# Side-chain replacements in an antibody Fv directed at a nuclear transport factor 2 family protein

The target was a nuclear transport factor 2 family protein from Sphingomonadales: MTNLTEFAQQWIDDWNSHVLERVLDHYSEDAEFRSPFAEKRTGNGIVKGKAALRNSWGPAFALRPNLKFTLKNCFVGHRTLAIHYSDELGREVIETLVFDENGKATFGSGCYA

The starting Fv comprised heavy (HC) and light (LC) variable domains: VH: QVQLQESGPGLVKPSETLSLTCSVSGGSPGDYYQTWIRQPPGKGLEWVGYISHDESTNYNPSLKSRITISVAPSKNHFSLELTSMTAADTAVYYCARVEILMYVKEAYWGQGTLVTVSS VL: DIVMTQSPVSLPVTPGEPASISCNSSQSLLVPHNINLLDWYLQKPGQSPKLMIYLASYRVFGVPDRFSGSGSGTDFTLKISRVEAEDVGVYYCMQSLGGIFTFGPGTRVDIK

Folding the sequences together gives this model.
């Protein structure tokens, strides 16, 4: 990963493509993701592994066919990126990603207004 | 914690308009739709129509000319009007709210109210 | 117009044994990303319907894992791996293609 600001826009573009595998390609096989929506779906807000993540996010595009994220800003740290975006309903989100040395996200956390 | 409750007349005369209201408390903002479903005694479920969070509507094509679904400005209740009632419209009428929370779908139902069309 | 059918109409079951309910749609319910617009509802005696499974295979939180949904296109199945007494009621599939909803006619599950 050579430019996390460019990654932020690519991550948004991949979500907006509605092709789940384009999103998942950014994540390591052992990635951990945290979300209050994961908790609401399963009773456990921590999703471990790319296979579990695929299953967790699978319904998104069918349930929200007009899903569209708009990048607002991003903040860069050490192998860490915070993406500030809004969705098509105006909901504000901070997505935090932590990367390994190969540029794959090993950790993600969705935080909502 | 989402709660829905139907209210309205239990008896409607033939050719008159049914007017039902569903009160809604505890719902999440965002993407949702609020729907009416009916069930004639001893029979299956029939979808009547819905109104979405953006107030767009979709109606059962077989009933479409007779249906109006609307939401109060406060958004704490939504209503069904069904015109030209006949005996075939006798049913338990349910209101429901379906919420979409990113990749999660949840549905909440009222208890239902029996509407009888007198002969 | 999409026609939904279910079989069997009535399914007597013995507690502890598996059960299987079929739902068929006159048109494919498959949409992009291998997702099927088919939901399953249970209406227990004297109660309002409850959503059990959405998009053919995704269980609603709190629904026991003995319930599973499968199928694609026009043919769908709801399975109960070990039936319990509280599982009695009428099971309905529902399609939502194009924002127009159609329920199947229902399958009544009763204890033998």
């Amino acid at each position: 990963m050579t430019n996390l600001t460019e990654f932020a826009q690519q991550w948004i573009d991949d979500w907006n493509s509605h092709v789940l595998e384009r999103v998942l390609d950014h994540y390591s096989e052992d990635a951990e993701f945290r979300s209050p929506f994961a908790e609401k779906r399963t009773g456990n807000g921590i999703v471990k592994g790319k296979a579990a993540l695929r299953n967790s996010w699978g319904p998104a595009f069918a349930l929200r066919p007009n899903l569209k994220f708009t990048l607002k800003n991003c903040f860069v740290g050490h192998r860490t990126l915070a993406i500030h975006y809004s969705d098509e309903l105006g909901r504000e989100v901070i997505e935090t990603l932590v990367f390994d040395e190969n540029g794959k996200a090993t950790f993600g956390s969705g935080c909502y207004a | 914690q989402v709660q829905l409750q139907e209210s309205g007349p239990g008896l409607v005369k033939p050719s008159e308009t049914l007017s039902l209201t569903c009160s809604v408390s505890g719902g999440s903002p965002g993407d949702y739709y609020q729907t009416w479903i009916r069930q004639p005694p001893g029979k299956g479920l029939e979808w009547v129509g819905y109104i979405s969070h953006d107030e767009s509507t979709n109606y059962n094509p077989s009933l479409k000319s007779r249906i109006t679904i609307s939401v109060a400005p406060s958004k704490n209740h939504f209503s069904l009007e069904l015109t030209s009632m006949t005996a075939a419209d006798t049913a338990v009428y349910y209101c429901a709210r379906v919420e979409i929370l990113m990749y999660v779908k949840e549905a909440y139902w009222g208890q239902g109210t029996l509407v009888t069309v007198s002969s | 117009d999409i026609v939904m059918t279910q079989s069997p109409v009535s399914l007597p079951v013995t507690p502890g044994e598996p059960a299987s309910i079929s739902c068929n749609s006159s048109q494919s319910l498959l949409v992009p990303h291998n997702i099927n617009l088919l939901d399953w509802y249970l209406q227990k005696p004297g109660q309002s319907p409850k959503l059990m499974i959405y998009l053919a295979s995704y269980r609603v939180f709190g629904v026991p894992d003995r319930f599973s949904g499968s199928g694609s296109g026009t043919d769908f199945t709801l399975k109960i791996s070990r039936v319990e007494a509280e599982d009695v009621g009428v099971y309905y599939c529902m399609q939502s293609l194009g924002g127009i909803f159609t329920f199947g006619p229902g399958t009544r599950v009763d204890i033998k």

The site was largely helical. HC CDR3 lay against target Phe37, Lys40 and Arg41 and the stretch from Ser56 to Arg64. LC CDR2 shared part of this surface, while LC CDR1 reached the target loop at His18. Numbering is sequential along each chain and follows no antibody convention.

All structures and changes in binding described here were predicted by computation, and none was measured. Each round made one replacement in the parent, the best design up to that point.

## Round 1: HC Leu101 to Glu

HC Leu101, which rested against target Phe37 and Lys40 from CDR3, was replaced by glutamate. Predicted binding was essentially unchanged, and the parent was kept. Glutamate retained Phe37 and traded Lys40 for a salt bridge with target Arg91, which may have offset the cost of partly burying a charge.

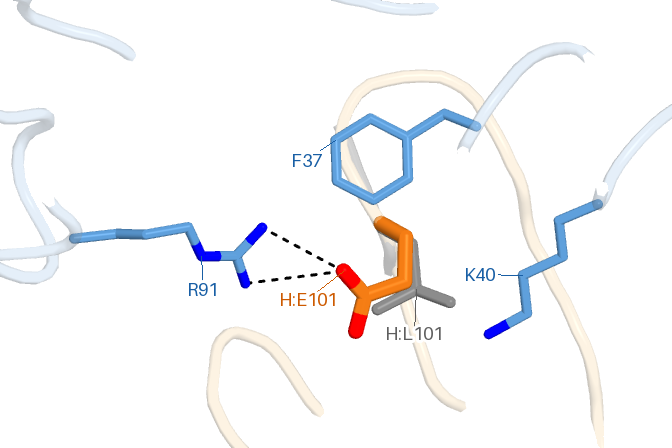
HC Leu101 to Glu, with the old side chain gray, the new one orange, and target Phe37, Lys40 and Arg91 blue. Throughout, dashed lines are the polar contacts of just the one model drawn; only those that persist from model to model count as bonds in the text.

## Round 2: HC Ile100 to Thr

The adjacent HC Ile100, in contact with target Leu63 and Arg64, became threonine. The variant was a comparable predicted binder and was not adopted. Threonine reached only Leu63, and LC Tyr58 parted from target Arg41, suggesting that the lost contacts contributed little.

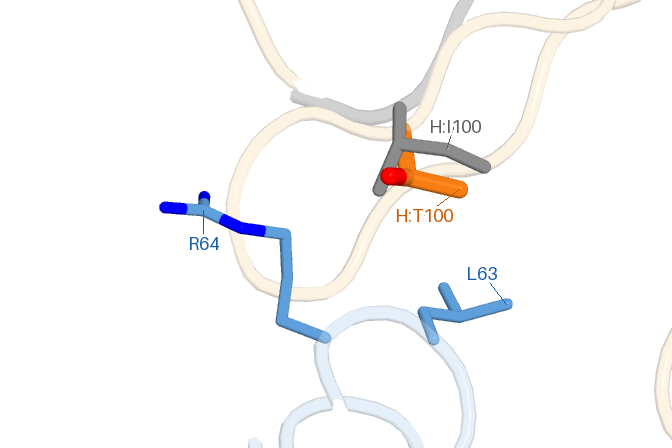
HC Ile100 to Thr, beside target Leu63 and Arg64.

## Round 3: LC Tyr54 to Arg

Arginine replaced LC Tyr54, a framework residue that only grazed target Arg41 and Leu63. The result was a far poorer predicted binder and was discarded. The complex could not be modelled reliably, so no new contacts could be assigned. A positive charge near target Arg41 may have been repelled, or the tyrosine ring may have supported the neighbouring binding loops.

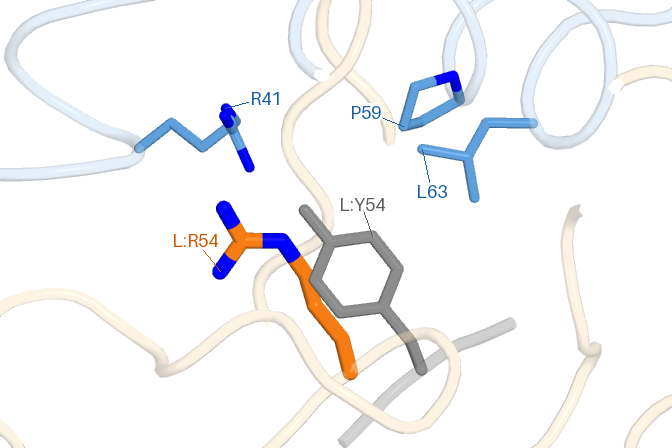
LC Tyr54 to Arg, with target Arg41, Pro59 and Leu63.

## Round 4: HC Val104 to Leu

HC Val104 in CDR3 touched target Phe37 and Arg41 and was enlarged to leucine. This made neither a better nor a poorer predicted binder, and valine stayed. Leucine additionally reached target Lys40, but HC Met102 lost target Leu67, so the extra bulk seemed only to redistribute packing.

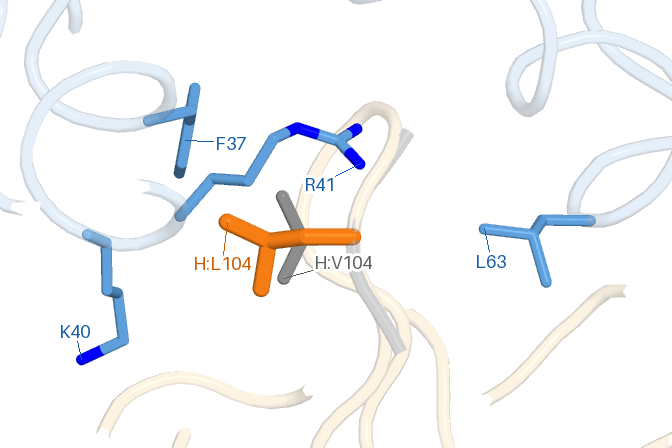
HC Val104 to Leu, among target Phe37, Lys40, Arg41 and Leu63.

## Round 5: LC His33 to Lys

Lysine was placed at LC His33 in CDR1, where histidine hydrogen-bonded to the target His18 backbone and lay against target His18, Val19 and Phe61. Predicted binding held level, leaving the parent in place. Lysine preserved the hydrogen bond without the ring's packing, which suggested that the bond mattered more.

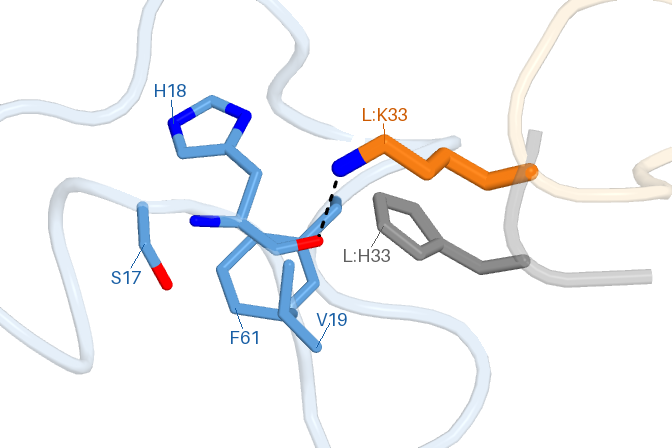
LC His33 to Lys, near target Ser17, His18, Val19 and Phe61.

## Round 6: LC Ile35 to Met

LC Ile35, also in CDR1, touched target Ala62 and was changed to methionine. The variant was a far better predicted binder and became the parent. Methionine covered target Gly58 as well as Ala62, while HC Asp31 gained contact with target Arg64 and LC Tyr54 with target Leu63. Glycine and alanine leave a helix surface exposed, and a longer, unbranched side chain probably fitted along it more closely.

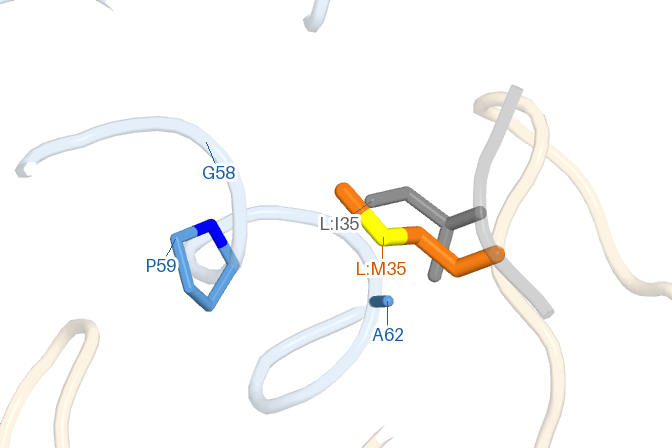
LC Ile35 to Met, alongside target Gly58, Pro59 and Ala62.

## Round 7: LC His33 to Leu

LC His33, still bonded to the target His18 backbone and touching target His18 and Phe61, was replaced by leucine. A poorer predicted binder resulted, and histidine was retained. Leucine met only Phe61, and HC Asp31 lost its packing against target Arg64. Since lysine had been tolerated, the likely cause was leucine's inability to form a side-chain hydrogen bond.

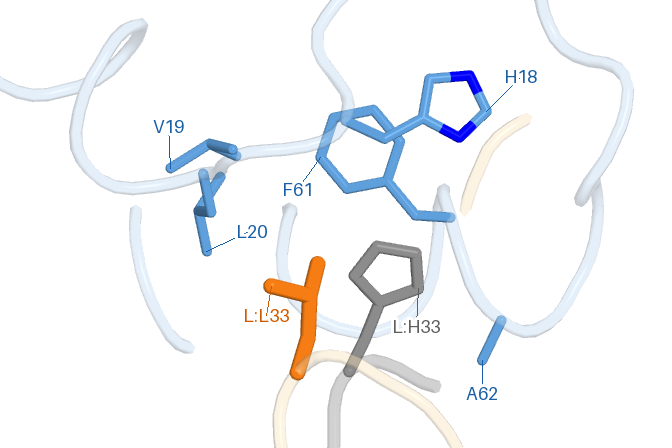
LC His33 to Leu, with target His18, Val19, Leu20 and Phe61.

## Round 8: HC Ala107 to Val

HC Ala107, a CDR3 residue without persistent target contact, was changed to valine. The variant matched the parent as a predicted binder and was set aside. Valine likewise found no steady partner, so its added bulk presumably lay outside the interface.

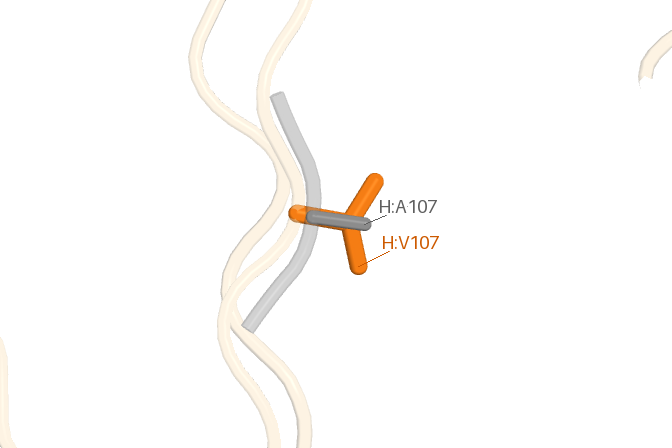
HC Ala107 to Val, with no target residue near enough to be drawn.

## Round 9: HC Tyr103 to Val

Valine replaced HC Tyr103 in CDR3. The tyrosine had hydrogen-bonded to target Ser35 and the Ala38 backbone and nestled among target Phe37, Ser56, Trp57, Pro59 and Ala60. Predicted binding remained about the same, and the parent stood.

Valine kept only Pro59 and Ala60. HC Met102 also lost target Trp15, and HC Asp31 lost its packing and salt bridge with target Arg64. However, LC Tyr58 gained hydrogen bonds to target Asn55, and HC Val104 reached target Lys40. These gains may have compensated, although the contacts did not fully explain the tolerance.

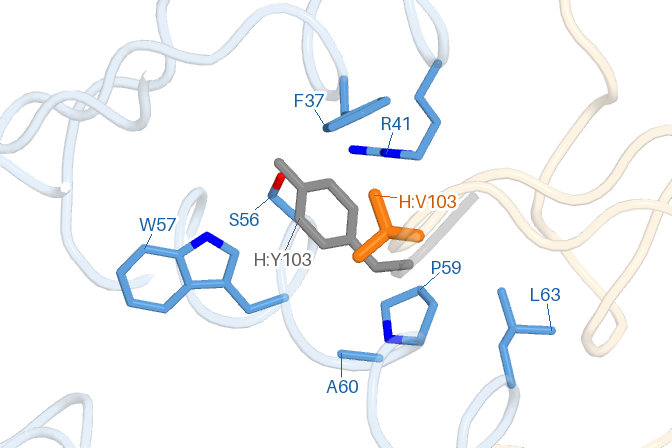
HC Tyr103 to Val, among target Phe37, Ser56, Trp57, Pro59 and Ala60.

## Round 10: LC His33 to Asn

Asparagine was tried in place of LC His33, whose ring bonded to the target His18 backbone and contacted target His18 and Phe61. This gave a better predicted binder, which was carried forward with LC Met35.

Asparagine hydrogen-bonded to the backbones of target His18 and Leu20 and rested against Leu20. Its compact amide, both donor and acceptor, probably matched this backbone better than histidine or lysine did, whereas leucine could not bond at all. Elsewhere, LC Tyr58 exchanged contact with target Arg41 for a bond to the target Asn55 backbone. The improvement came even though HC Asp31 lost its packing and salt bridge with target Arg64 and approached the like-charged target Glu88.

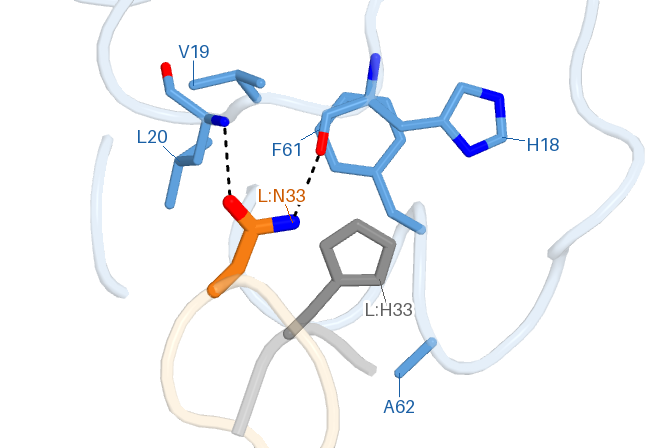
LC His33 to Asn, beside target His18, Val19, Leu20 and Phe61.

## Round 11: HC Val104 to Gln

HC Val104, still against target Phe37 and Arg41, became glutamine. The design was a similar predicted binder and was not retained. Glutamine touched only Arg41, and HC Tyr103 lost target Ser35, Phe37 and Pro59. A new contact between HC Met102 and target Tyr112 may have made up part of the loss.

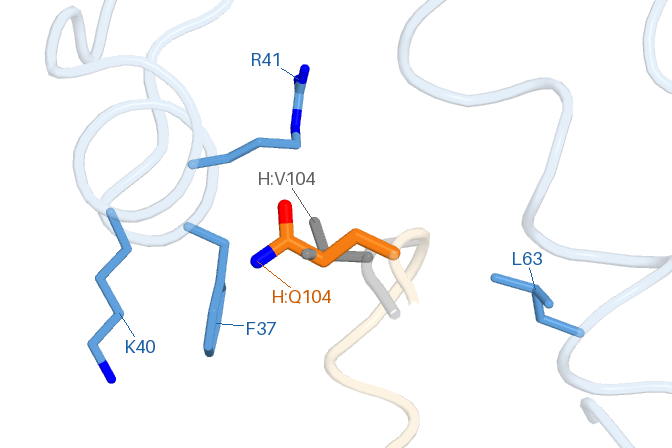
HC Val104 to Gln, with target Phe37, Lys40, Arg41 and Leu63.

## Round 12: HC Val104 to Thr

Threonine, similar in shape but polar, next replaced HC Val104 beside target Phe37 and Arg41. Predicted binding scarcely moved, so valine remained. Threonine kept only Arg41, and HC Tyr103 lost its bond to target Ser35. Meanwhile, HC Met102 gained target Arg91 and Tyr112, and LC Met35 gained target Pro59. As with leucine and glutamine, the surrounding interface appeared to absorb the change.

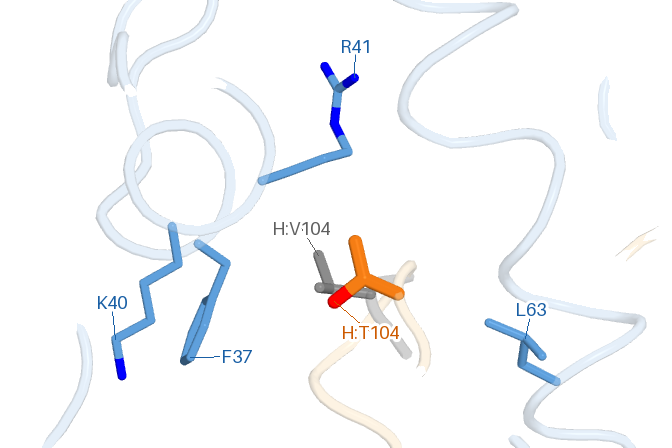
HC Val104 to Thr, near target Phe37, Lys40, Arg41 and Leu63.

## Round 13: LC Phe61 to Gln

LC Phe61 in CDR2 lay across target Arg41, Thr42 and Gly43 and was replaced by glutamine. The outcome was an equivalent predicted binder, and the parent was kept. Glutamine merely brushed target Lys40 and Arg41, implying that the aromatic contact had added little.

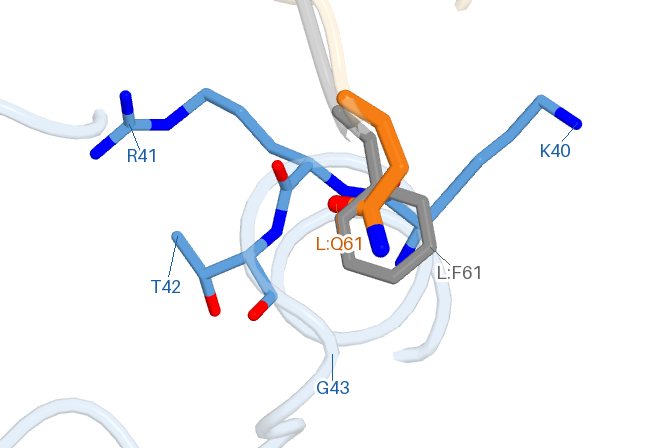
LC Phe61 to Gln, alongside target Lys40, Arg41, Thr42 and Gly43.

## Round 14: LC Phe101 to Glu

LC Phe101 in CDR3, which had no lasting contact with the target, became glutamate. No appreciable change in predicted binding followed, and phenylalanine stayed. Glutamate did not engage the target either, which probably explained why its charge was tolerated.

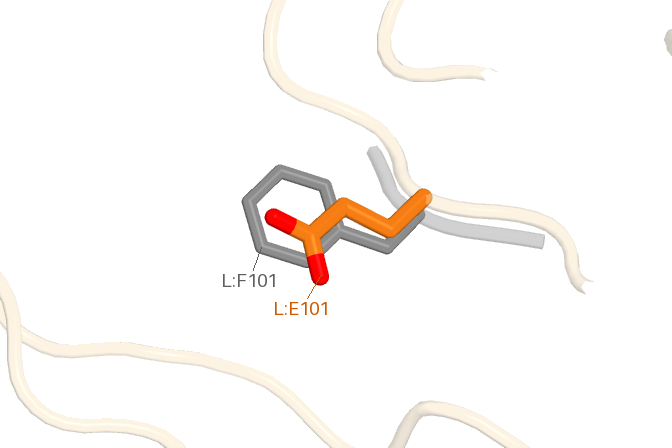
LC Phe101 to Glu, with no target residue close enough to be shown.

## Round 15: HC Ile100 to Lys

HC Ile100, against target Leu63 and Arg64, was changed to lysine. As a predicted binder the variant was level with the parent, which was retained. Lysine lost Arg64 but still touched Leu63 and hydrogen-bonded to its backbone. Together with the threonine result, this suggested that quite different side chains could serve beside Leu63.

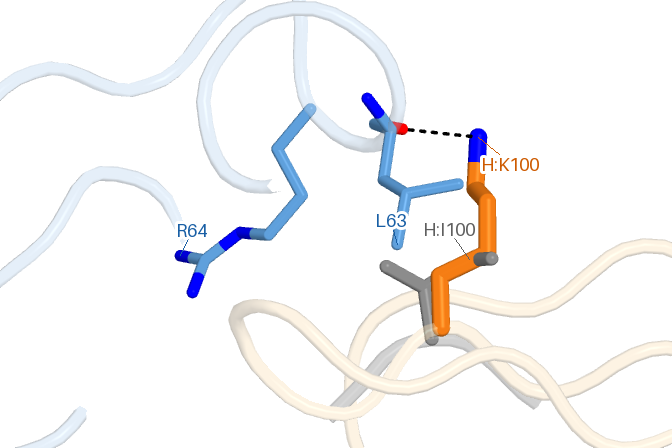
HC Ile100 to Lys, with target Leu63 and Arg64.

## The design with LC Ile35 to Met and LC His33 to Asn

The best design carried these two LC CDR1 replacements and was a far better predicted binder than the starting Fv, with a confidently modelled interface.

Its sequence was: VH: QVQLQESGPGLVKPSETLSLTCSVSGGSPGDYYQTWIRQPPGKGLEWVGYISHDESTNYNPSLKSRITISVAPSKNHFSLELTSMTAADTAVYYCARVEILMYVKEAYWGQGTLVTVSS VL: DIVMTQSPVSLPVTPGEPASISCNSSQSLLVPNNMNLLDWYLQKPGQSPKLMIYLASYRVFGVPDRFSGSGSGTDFTLKISRVEAEDVGVYYCMQSLGGIFTFGPGTRVDIK

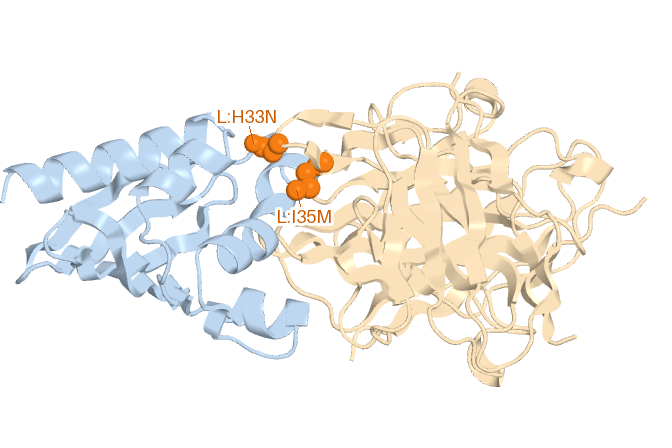
The final complex, with the target pale blue, the binder pale orange, and LC Asn33 and Met35 as orange spheres.

## What the predictions favored

HC CDR3 supplied much of the modelled interface, with Leu101, Met102, Tyr103 and Val104 around target Phe37, and Ile100 and Lys105 against target Leu63. Yet every replacement tried singly at HC 100, 101, 103 and 104 was neutral, as was the one at LC 61. Extensive contact was therefore a poor guide to sensitivity.

The positions that changed predicted binding lay in the LC. The predictions favored a long, flexible, nonpolar methionine at LC 35, over target Gly58 and Ala62, and a compact, hydrogen-bonding asparagine at LC 33, facing the backbone of target His18 and Leu20. They also favored keeping tyrosine at LC 54, beside target Pro59 and Leu63. The choices to avoid were a nonpolar side chain such as leucine at LC 33 and, above all, arginine at LC 54.